# Side-chain changes in a minibinder against an MPN domain-containing protein

Target, an MPN domain-containing protein: MPRSLTVIDAHSRLASSDEHDNRIIQQAISLLEHRLFAQGPLLQSPQDAQDYLRLTLMPEPNEVFVACFLSSRHQVIACETLFRGTIDSATIHPRVVIQRGLERNCSALIIAHNHPSGDTEPSSADKVLTQRLKSALEYVDIRLLDHFIIGRGRPFSFAEAGLL

Starting minibinder, 64 residues: MSLKEIYLKIQDELDEDAQKELKEVDKNYGGIDGMAERWKTKAKYEKAKYEVEQEYLFLAKLQQ

Modelled complex:
Amino acid sequence: MPRSLTVIDAHSRLASSDEHDNRIIQQAISLLEHRLFAQGPLLQSPQDAQDYLRLTLMPEPNEVFVACFLSSRHQVIACETLFRGTIDSATIHPRVVIQRGLERNCSALIIAHNHPSGDTEPSSADKVLTQRLKSALEYVDIRLLDHFIIGRGRPFSFAEAGLL
Amino acid sequence: MSLKEIYLKIQDELDEDAQKELKEVDKNYGGIDGMAERWKTKAKYEKAKYEVEQEYLFLAKLQQ
């Protein structure tokens, strides 16, 4: 049943609709943060890590690169945005990733970046970068567990594809 | 057997297969290598379960 609305009422309803959607997203992020950062092995739920990264990275209008640092007990220590802008070998420096991993005293790492276009297929540059990071991290005893590419639909996983 | 019952049976079989493979991983790997191999195994089966779910949802729409 339609109701007469003033301009102010219409704007308030529009803001409330956007705010409602954002609230749902934030609630989902909070739930997944609890699962990911709870004591215990988070490696038992790659889907939860994937869902968290999808929810946090899909809204980004530009490419960002995130690293989730894991303890030897499989717990997520932290997830950090390390780089912004075009993601390739010129913008992703293994030295920075290694430095942050050592500062966090991590044993394993999950990385992710988004494609604002929505395409989840890895580029040649994505594959080269992933192998370069894997090799560099191995020298300091940090295991790269996965690389997710976030776009529309199910993210691409390098581990699922056998590329790690 | 209904479409839903078939779907649930396949999901149960994938879960059983995943547990069997994880036991083999735990038997053959330890430490950081074990962490990585468990991750790969879980990712493989999560993808398989996702694909089965998408097929089920498609077929369920055709019944409406």
């Amino acid at each position: 049943m339609p109701r007469s609305l003033t301009v102010i009422d219409a704007h308030s309803r529009l803001a409330s609709s956007d705010e409602h959607d954002n609230r749902i997203i934030q609630q989902a992020i909070s739930l997944l943060e609890h699962r990911l950062f709870a004591q215990g092995p988070l490696l038992q739920s790659p889907q939860d890590a994937q869902d968290y990264l999808r929810l946090t990275l899909m809204p980004e209008p530009n490419e960002v690169f995130v690293a989730c640092f894991l303890s030897s007990r499989h717990q997520v220590i932290a997830c950090e945005t390390l780089f912004r802008g075009t993601i390739d070998s010129a913008t992703i420096h293994p030295r920075v990733v290694i430095q942050r991993g050592l500062e966090r005293n991590c044993s394993a790492l999950i990385i992710a970046h988004n494609h604002p276009s929505g395409d989840t297929e890895p580029s040649s540059a994505d594959k080269v970068l992933t192998q370069r990071l894997k090799s560099a991290l191995e020298y300091v005893d940090i295991r790269l567990l996965d690389h997710f590419i976030i776009g529309r639909g199910r993210p691409f996983s390098f581990a699922e594809a056998g590329l790690l | 057997m209904s479409l839903k019952e078939i779907y649930l049976k396949i999901q149960d079989e994938l879960d059983e297969d995943a547990q069997k493979e994880l036991k083999e991983v735990d038997k053959n790997y330890g430490g950081i290598d074990g962490m990585a191999e468990r991750w790969k195994t879980k990712a493989k089966y999560e993808k398989a379960k996702y694909e089965v779910e998408q097929e089920y949802l498609f077929l369920a729409k055709l019944q409406q």

The binder meets the target through its second helix. At one end of the site, binder I32, D33 and A36 gather around target R143. In the middle, binder M35 and W39 lie on a largely nonpolar surface that includes target L43, A108, I110, L145 and F148. Further along, binder K42 and E46 follow the target stretch from L43 to Q47, while binder A43, K47 and Y50 face target E160 and R154.

All structures and outcomes described here are predictions from a model, and none is an experimental measurement. Each variant is built from and compared with the reference, meaning the best design so far.

## 1. Positions 43 and 47

Changing A to Y at position 43 and K to A at position 47 is predicted to destabilize the complex greatly. Both original residues rest against target E160, and the variant cannot be placed on the target reliably. Tyrosine may be too large for the space alanine occupies, and shortening the lysine removes a contact, but the two effects cannot be separated here.

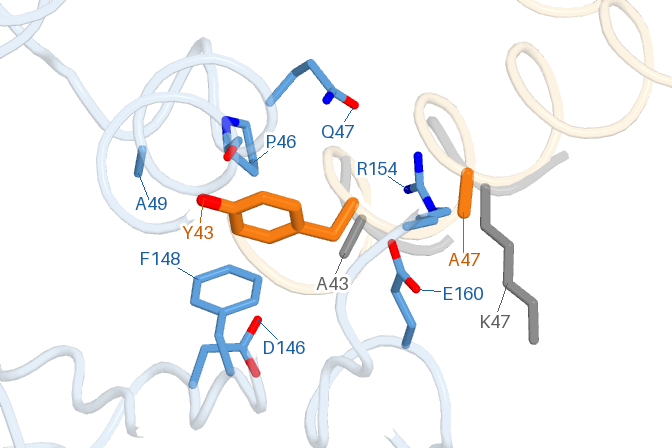
A to Y at position 43 and K to A at position 47, overlaid on the reference pose near target P46, D146 and E160, with old side chains gray, new ones orange and target residues blue. Here and below, any dashes link polar atoms that lie close in one sampled model; the description keeps to bonds found in a majority of the models.

## 2. Position 33

With D to L at position 33, the variant is expected to be a much weaker binder. Binder D33 forms a salt bridge with target R143, which leucine cannot replace, and no dependable binding arrangement emerges. The charge pair probably helps anchor this end of the helix.

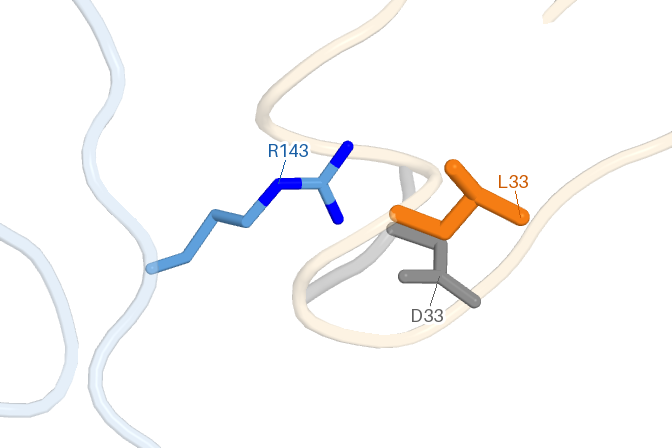
D to L at position 33, overlaid on the reference pose beside target R143.

## 3. Position 50

The change of Y to L at position 50 is far inferior by the score. Tyrosine lies against target R154, whereas the leucine variant has no well-defined placement. A flat, polarizable ring suits the guanidinium group of arginine, and a branched aliphatic side chain is likely a poor substitute.

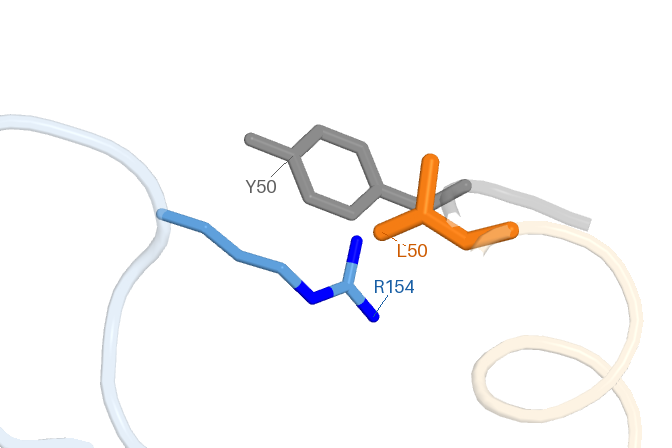
Y to L at position 50, beside target R154.

## 4. Positions 43 and 46

A variant with A to S at position 43 and E to N at position 46 is predicted to bind more tightly. Serine keeps alanine's contact with target E160. Binder E46 lies against target P46 and Q47 and hydrogen bonds to the Q47 backbone; N46 gives up that packing but still hydrogen bonds to Q47. Elsewhere, binder I32 gains a contact with target D141.

A shorter, neutral amide may meet Q47 at a lower desolvation cost than a carboxylate, although neither change is tested alone. Both are carried into the new reference.

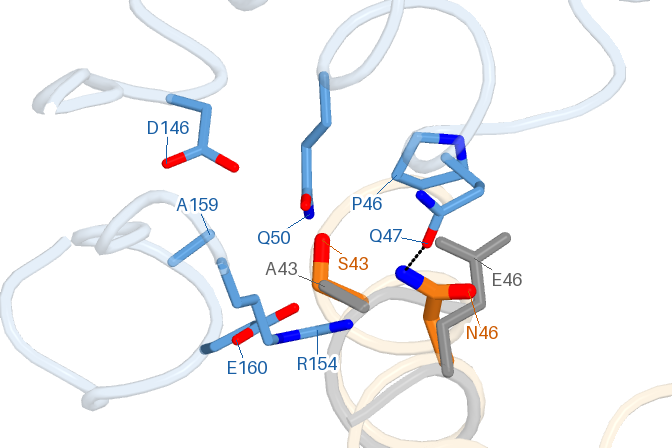
A to S at position 43 and E to N at position 46, with target P46, Q47, A159 and E160.

## 5. Positions 39 and 40

Together, W to M at position 39 and K to N at position 40 are predicted to destabilize the complex severely. Binder W39 nestles among target L43, P46, I110, L145, D146 and F148 and hydrogen bonds to D146, while binder K40 only grazes target L164. The variant's position on the target is uncertain. Methionine has neither the broad ring nor the NH donor of tryptophan, making it the likelier cause, though a share from position 40 cannot be excluded.

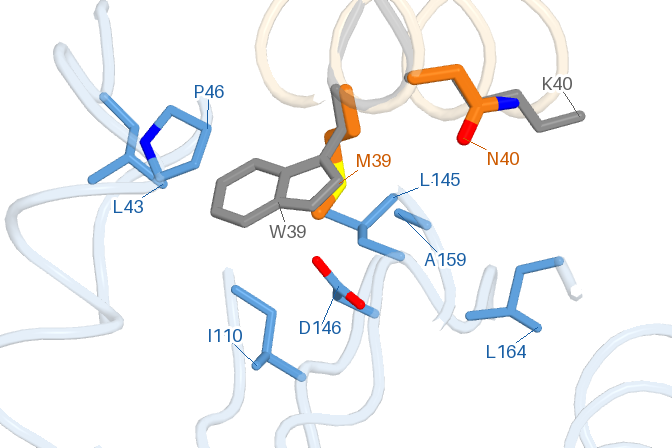
W to M at position 39 and K to N at position 40, overlaid on the reference pose among target L43, I110, L145, D146 and L164.

## 6. Positions 32 and 46

Combining I to A at position 32 with N to D at position 46 gives a variant predicted to bind more weakly. Alanine still touches target R143 but no longer reaches D141. Aspartate loses the hydrogen bond to target Q47 and makes only glancing contact with P46, Q47 and R154. The smaller nonpolar surface, the exchange of an amide for a charge, or both could be responsible.

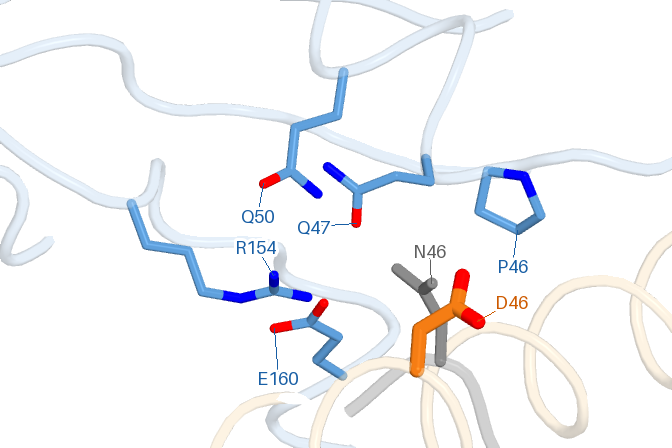
N to D at position 46, near target P46, Q47 and R154.

## 7. Position 42

Changing K to L at position 42 is predicted to stabilize the complex. Lysine hydrogen bonds to the backbone of target L43 and leans on target P46; leucine keeps only the proline contact. A less flexible, uncharged side chain of this shape may suit the proline ring well enough to outweigh the lost bond. L42 joins the reference.

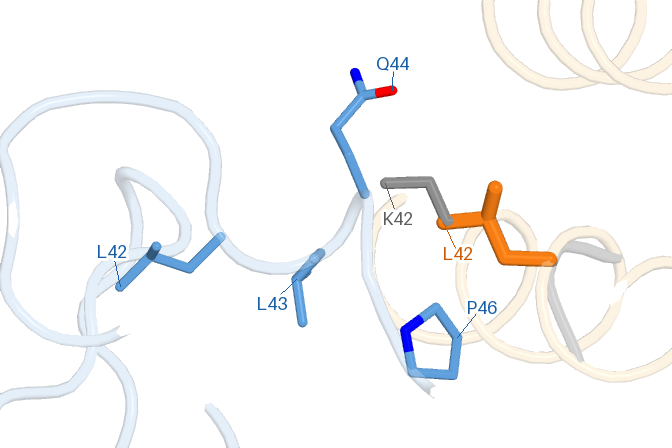
K to L at binder position 42, with target L43, Q44 and P46.

## 8. Position 38

The variant carrying R to L at position 38 is inferior by the score. Arginine just brushes target Q44, and leucine is similarly marginal against target L43 and H74. These faint contacts do not explain the result.

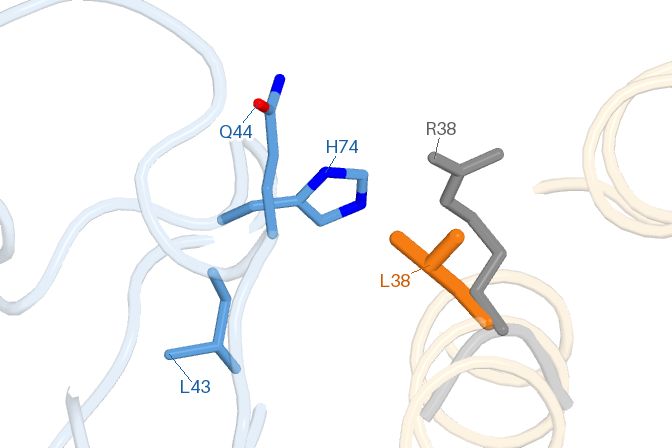
R to L at position 38, near target L43, Q44 and H74.

## 9. Position 43

With S to H at position 43, the design is predicted to bind far more weakly. Serine sits lightly between target P46, D146, A159 and E160, and the histidine variant finds no convincing fit. The ring probably crowds a spot where the helix passes close to the target, which also agrees with the tyrosine in variant 1.

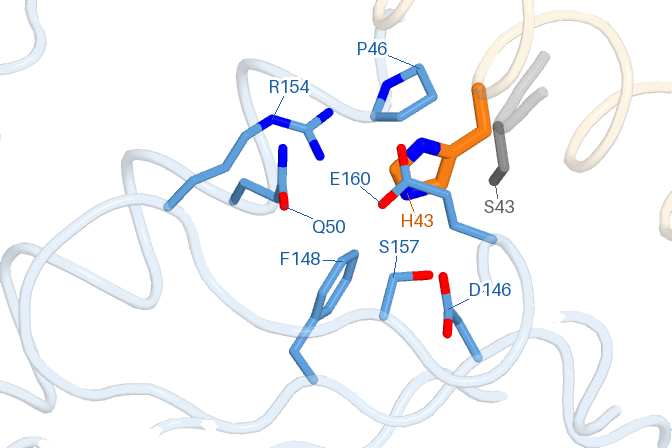
S to H at position 43, among target P46, D146, F148 and E160.

## 10. Position 47

The change of K to L at position 47 is superior by the score. Both side chains lie against target E160, so the contacts offer no clear reason. Despite their opposite charges, the lysine forms no salt bridge with E160, and leucine may supply similar packing with a greater preference for a helix. The reference now also carries L47.

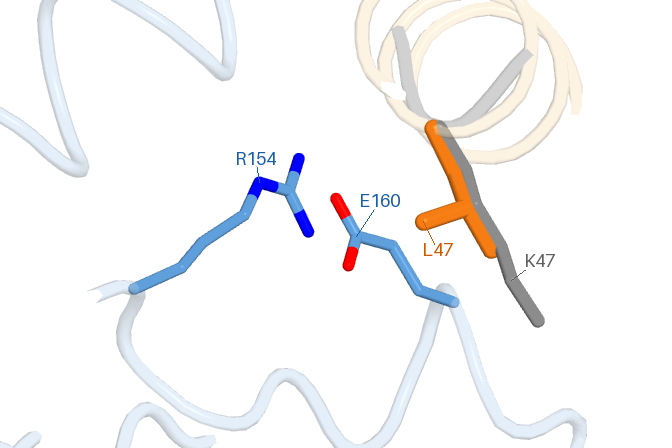
K to L at position 47, with target R154 and E160.

## 11. Positions 35 and 46

Pairing M to I at position 35 with N to G at position 46 is expected to give a far weaker binder. In the reference, M35 reaches target L70, H74 and A108, and N46 both touches and hydrogen bonds to target Q47. The modelled complex becomes unreliable. Isoleucine lacks methionine's reach, while glycine removes the amide and tends to loosen helices, so either could contribute.

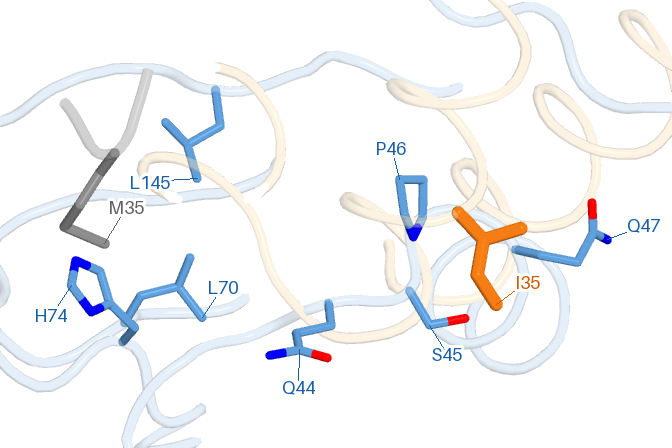
M to I at position 35, overlaid on the reference pose near target L70, H74 and L145.

## 12. Position 36

Changing A to R at position 36 is predicted to destabilize the complex sharply. Alanine sits at the edge of contact with target R143 and L145. With arginine the binder shifts: R36 forms a salt bridge with target E60 but approaches the like charge of target R84, and binder L42 loses its contact with target Q44. A long, positive side chain probably cannot fit beside R143, and the new salt bridge does not appear to repay the displacement.

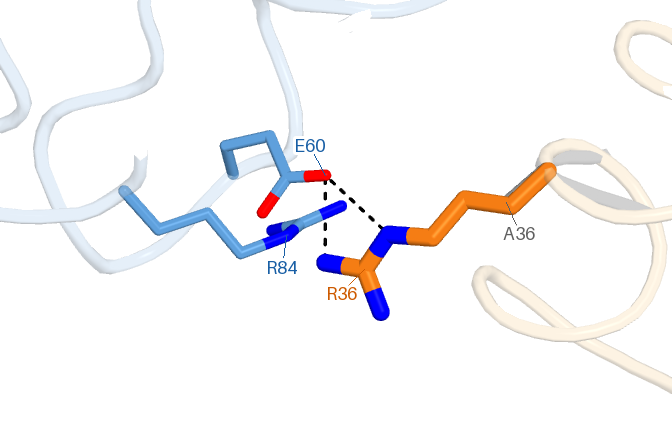
A to R at position 36, with the earlier binder overlaid on the new pose near target E60 and R84.

## 13. Position 42

A variant with L to I at position 42 is predicted to bind much more weakly. In the reference, leucine touches target Q44 and P46; isoleucine retains only P46. Binder M35 gains target L145, but binder I32 loses target D141, and binder N46 loses both its packing and its hydrogen bond with target Q47. Moving the branch next to the backbone seems to reseat the helix, with costs well beyond the changed residue.

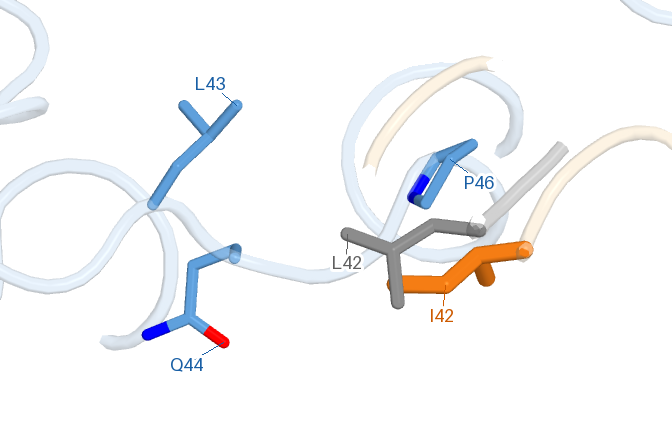
L to I at position 42, with target L43, Q44 and P46.

## 14. Position 50

With Y to Q at position 50, the variant is expected to be a weaker binder. Glutamine stays against target R154 but offers less flat surface than a ring. The penalty is milder than for leucine in variant 3, perhaps because a planar, polar amide is a closer substitute, although the references differ.

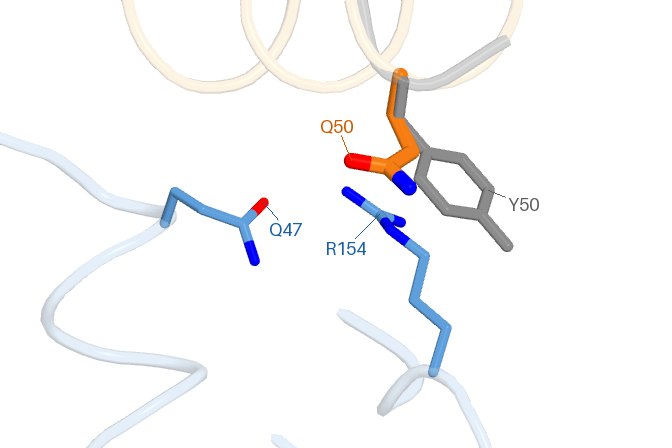
Y to Q at position 50, near target Q47 and R154.

## 15. Positions 35 and 36

The combination of M to N at position 35 and A to H at position 36 is far inferior by the score. Binder M35 covers target L70, H74 and A108, and A36 skims target R143 and L145; the variant yields no trustworthy complex to compare. Asparagine is short and polar for that patch, and histidine may crowd position 36 as arginine appears to. Neither effect is isolated.

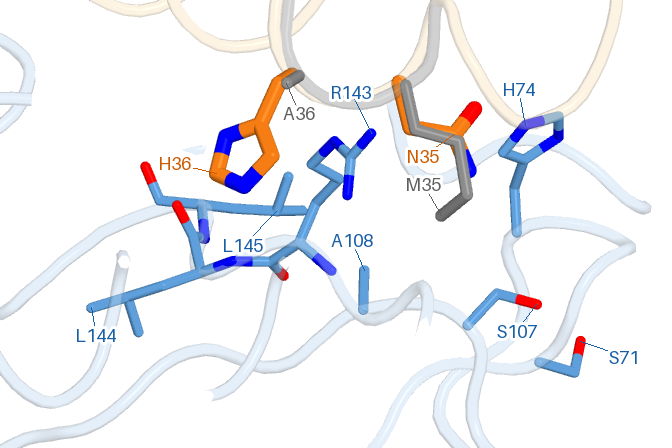
M to N at position 35 and A to H at position 36, overlaid on the reference pose near target H74, A108, R143 and L145.

## 16. Positions 32 and 50

Changing I to K at position 32 and Y to H at position 50 leaves predicted binding about the same. Lysine keeps isoleucine's contacts with target S107, D141 and R143, and adds a salt bridge to D141 and a hydrogen bond to its backbone. Histidine keeps a ring against target R154. Both changes may be neutral, or a gain at one may offset a loss at the other. Neither is carried forward.

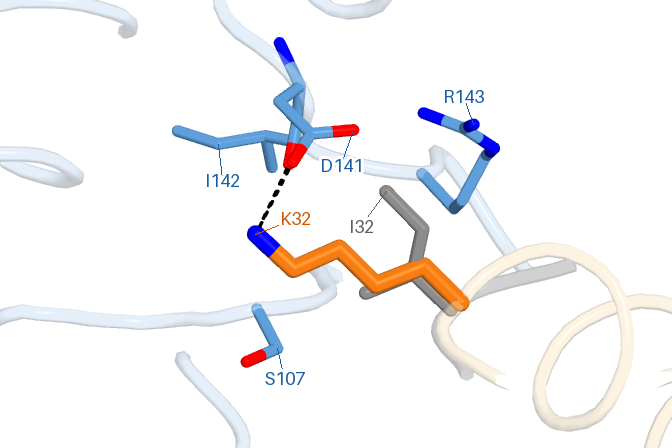
I to K at position 32, with target S107, D141 and R143.

## The resulting design and what the target favors

Best design overall: MSLKEIYLKIQDELDEDAQKELKEVDKNYGGIDGMAERWKTLSKYNLAKYEVEQEYLFLAKLQQ

It carries K to L at position 42, A to S at position 43, E to N at position 46 and K to L at position 47. It is predicted to bind far more tightly than the starting design, and its interface is modelled with confidence.

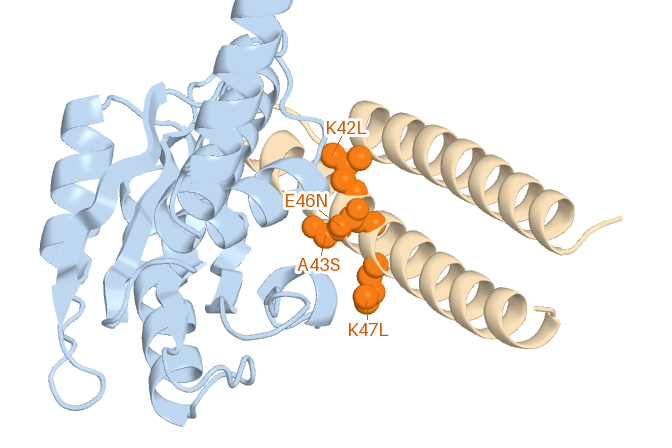
The whole final complex, with the target pale blue, the binder pale orange and side chains that differ from the start as orange spheres.

The predictions favor a helix with a nonpolar center. Binder W39 spans the target surface around L43, I110, L145 and F148 and hydrogen bonds to D146, while the long, flexible M35 reaches target L70, H74 and A108. Support for both comes from their contacts and from paired changes. Single changes point to two flanking anchors: an acidic residue at binder position 33 for target R143, and a ring at position 50 for target R154.

Between these anchors, the predictions prefer leucine at binder position 42, against target Q44 and P46, and at position 47, against target E160. They also appear to favor a neutral amide at position 46 for target Q47. Positions 36 and 43 do best when small, and position 32 seems to accept either isoleucine or lysine, both long enough to reach target D141.

The predictions disfavor bulk at binder positions 36 and 43, isoleucine at 42, glutamine at 50, and leucine at 33, 38 or 50. Added hydrophobicity appears to help only where the side chain's shape fits and the interactions with the target's R143 and R154 are preserved.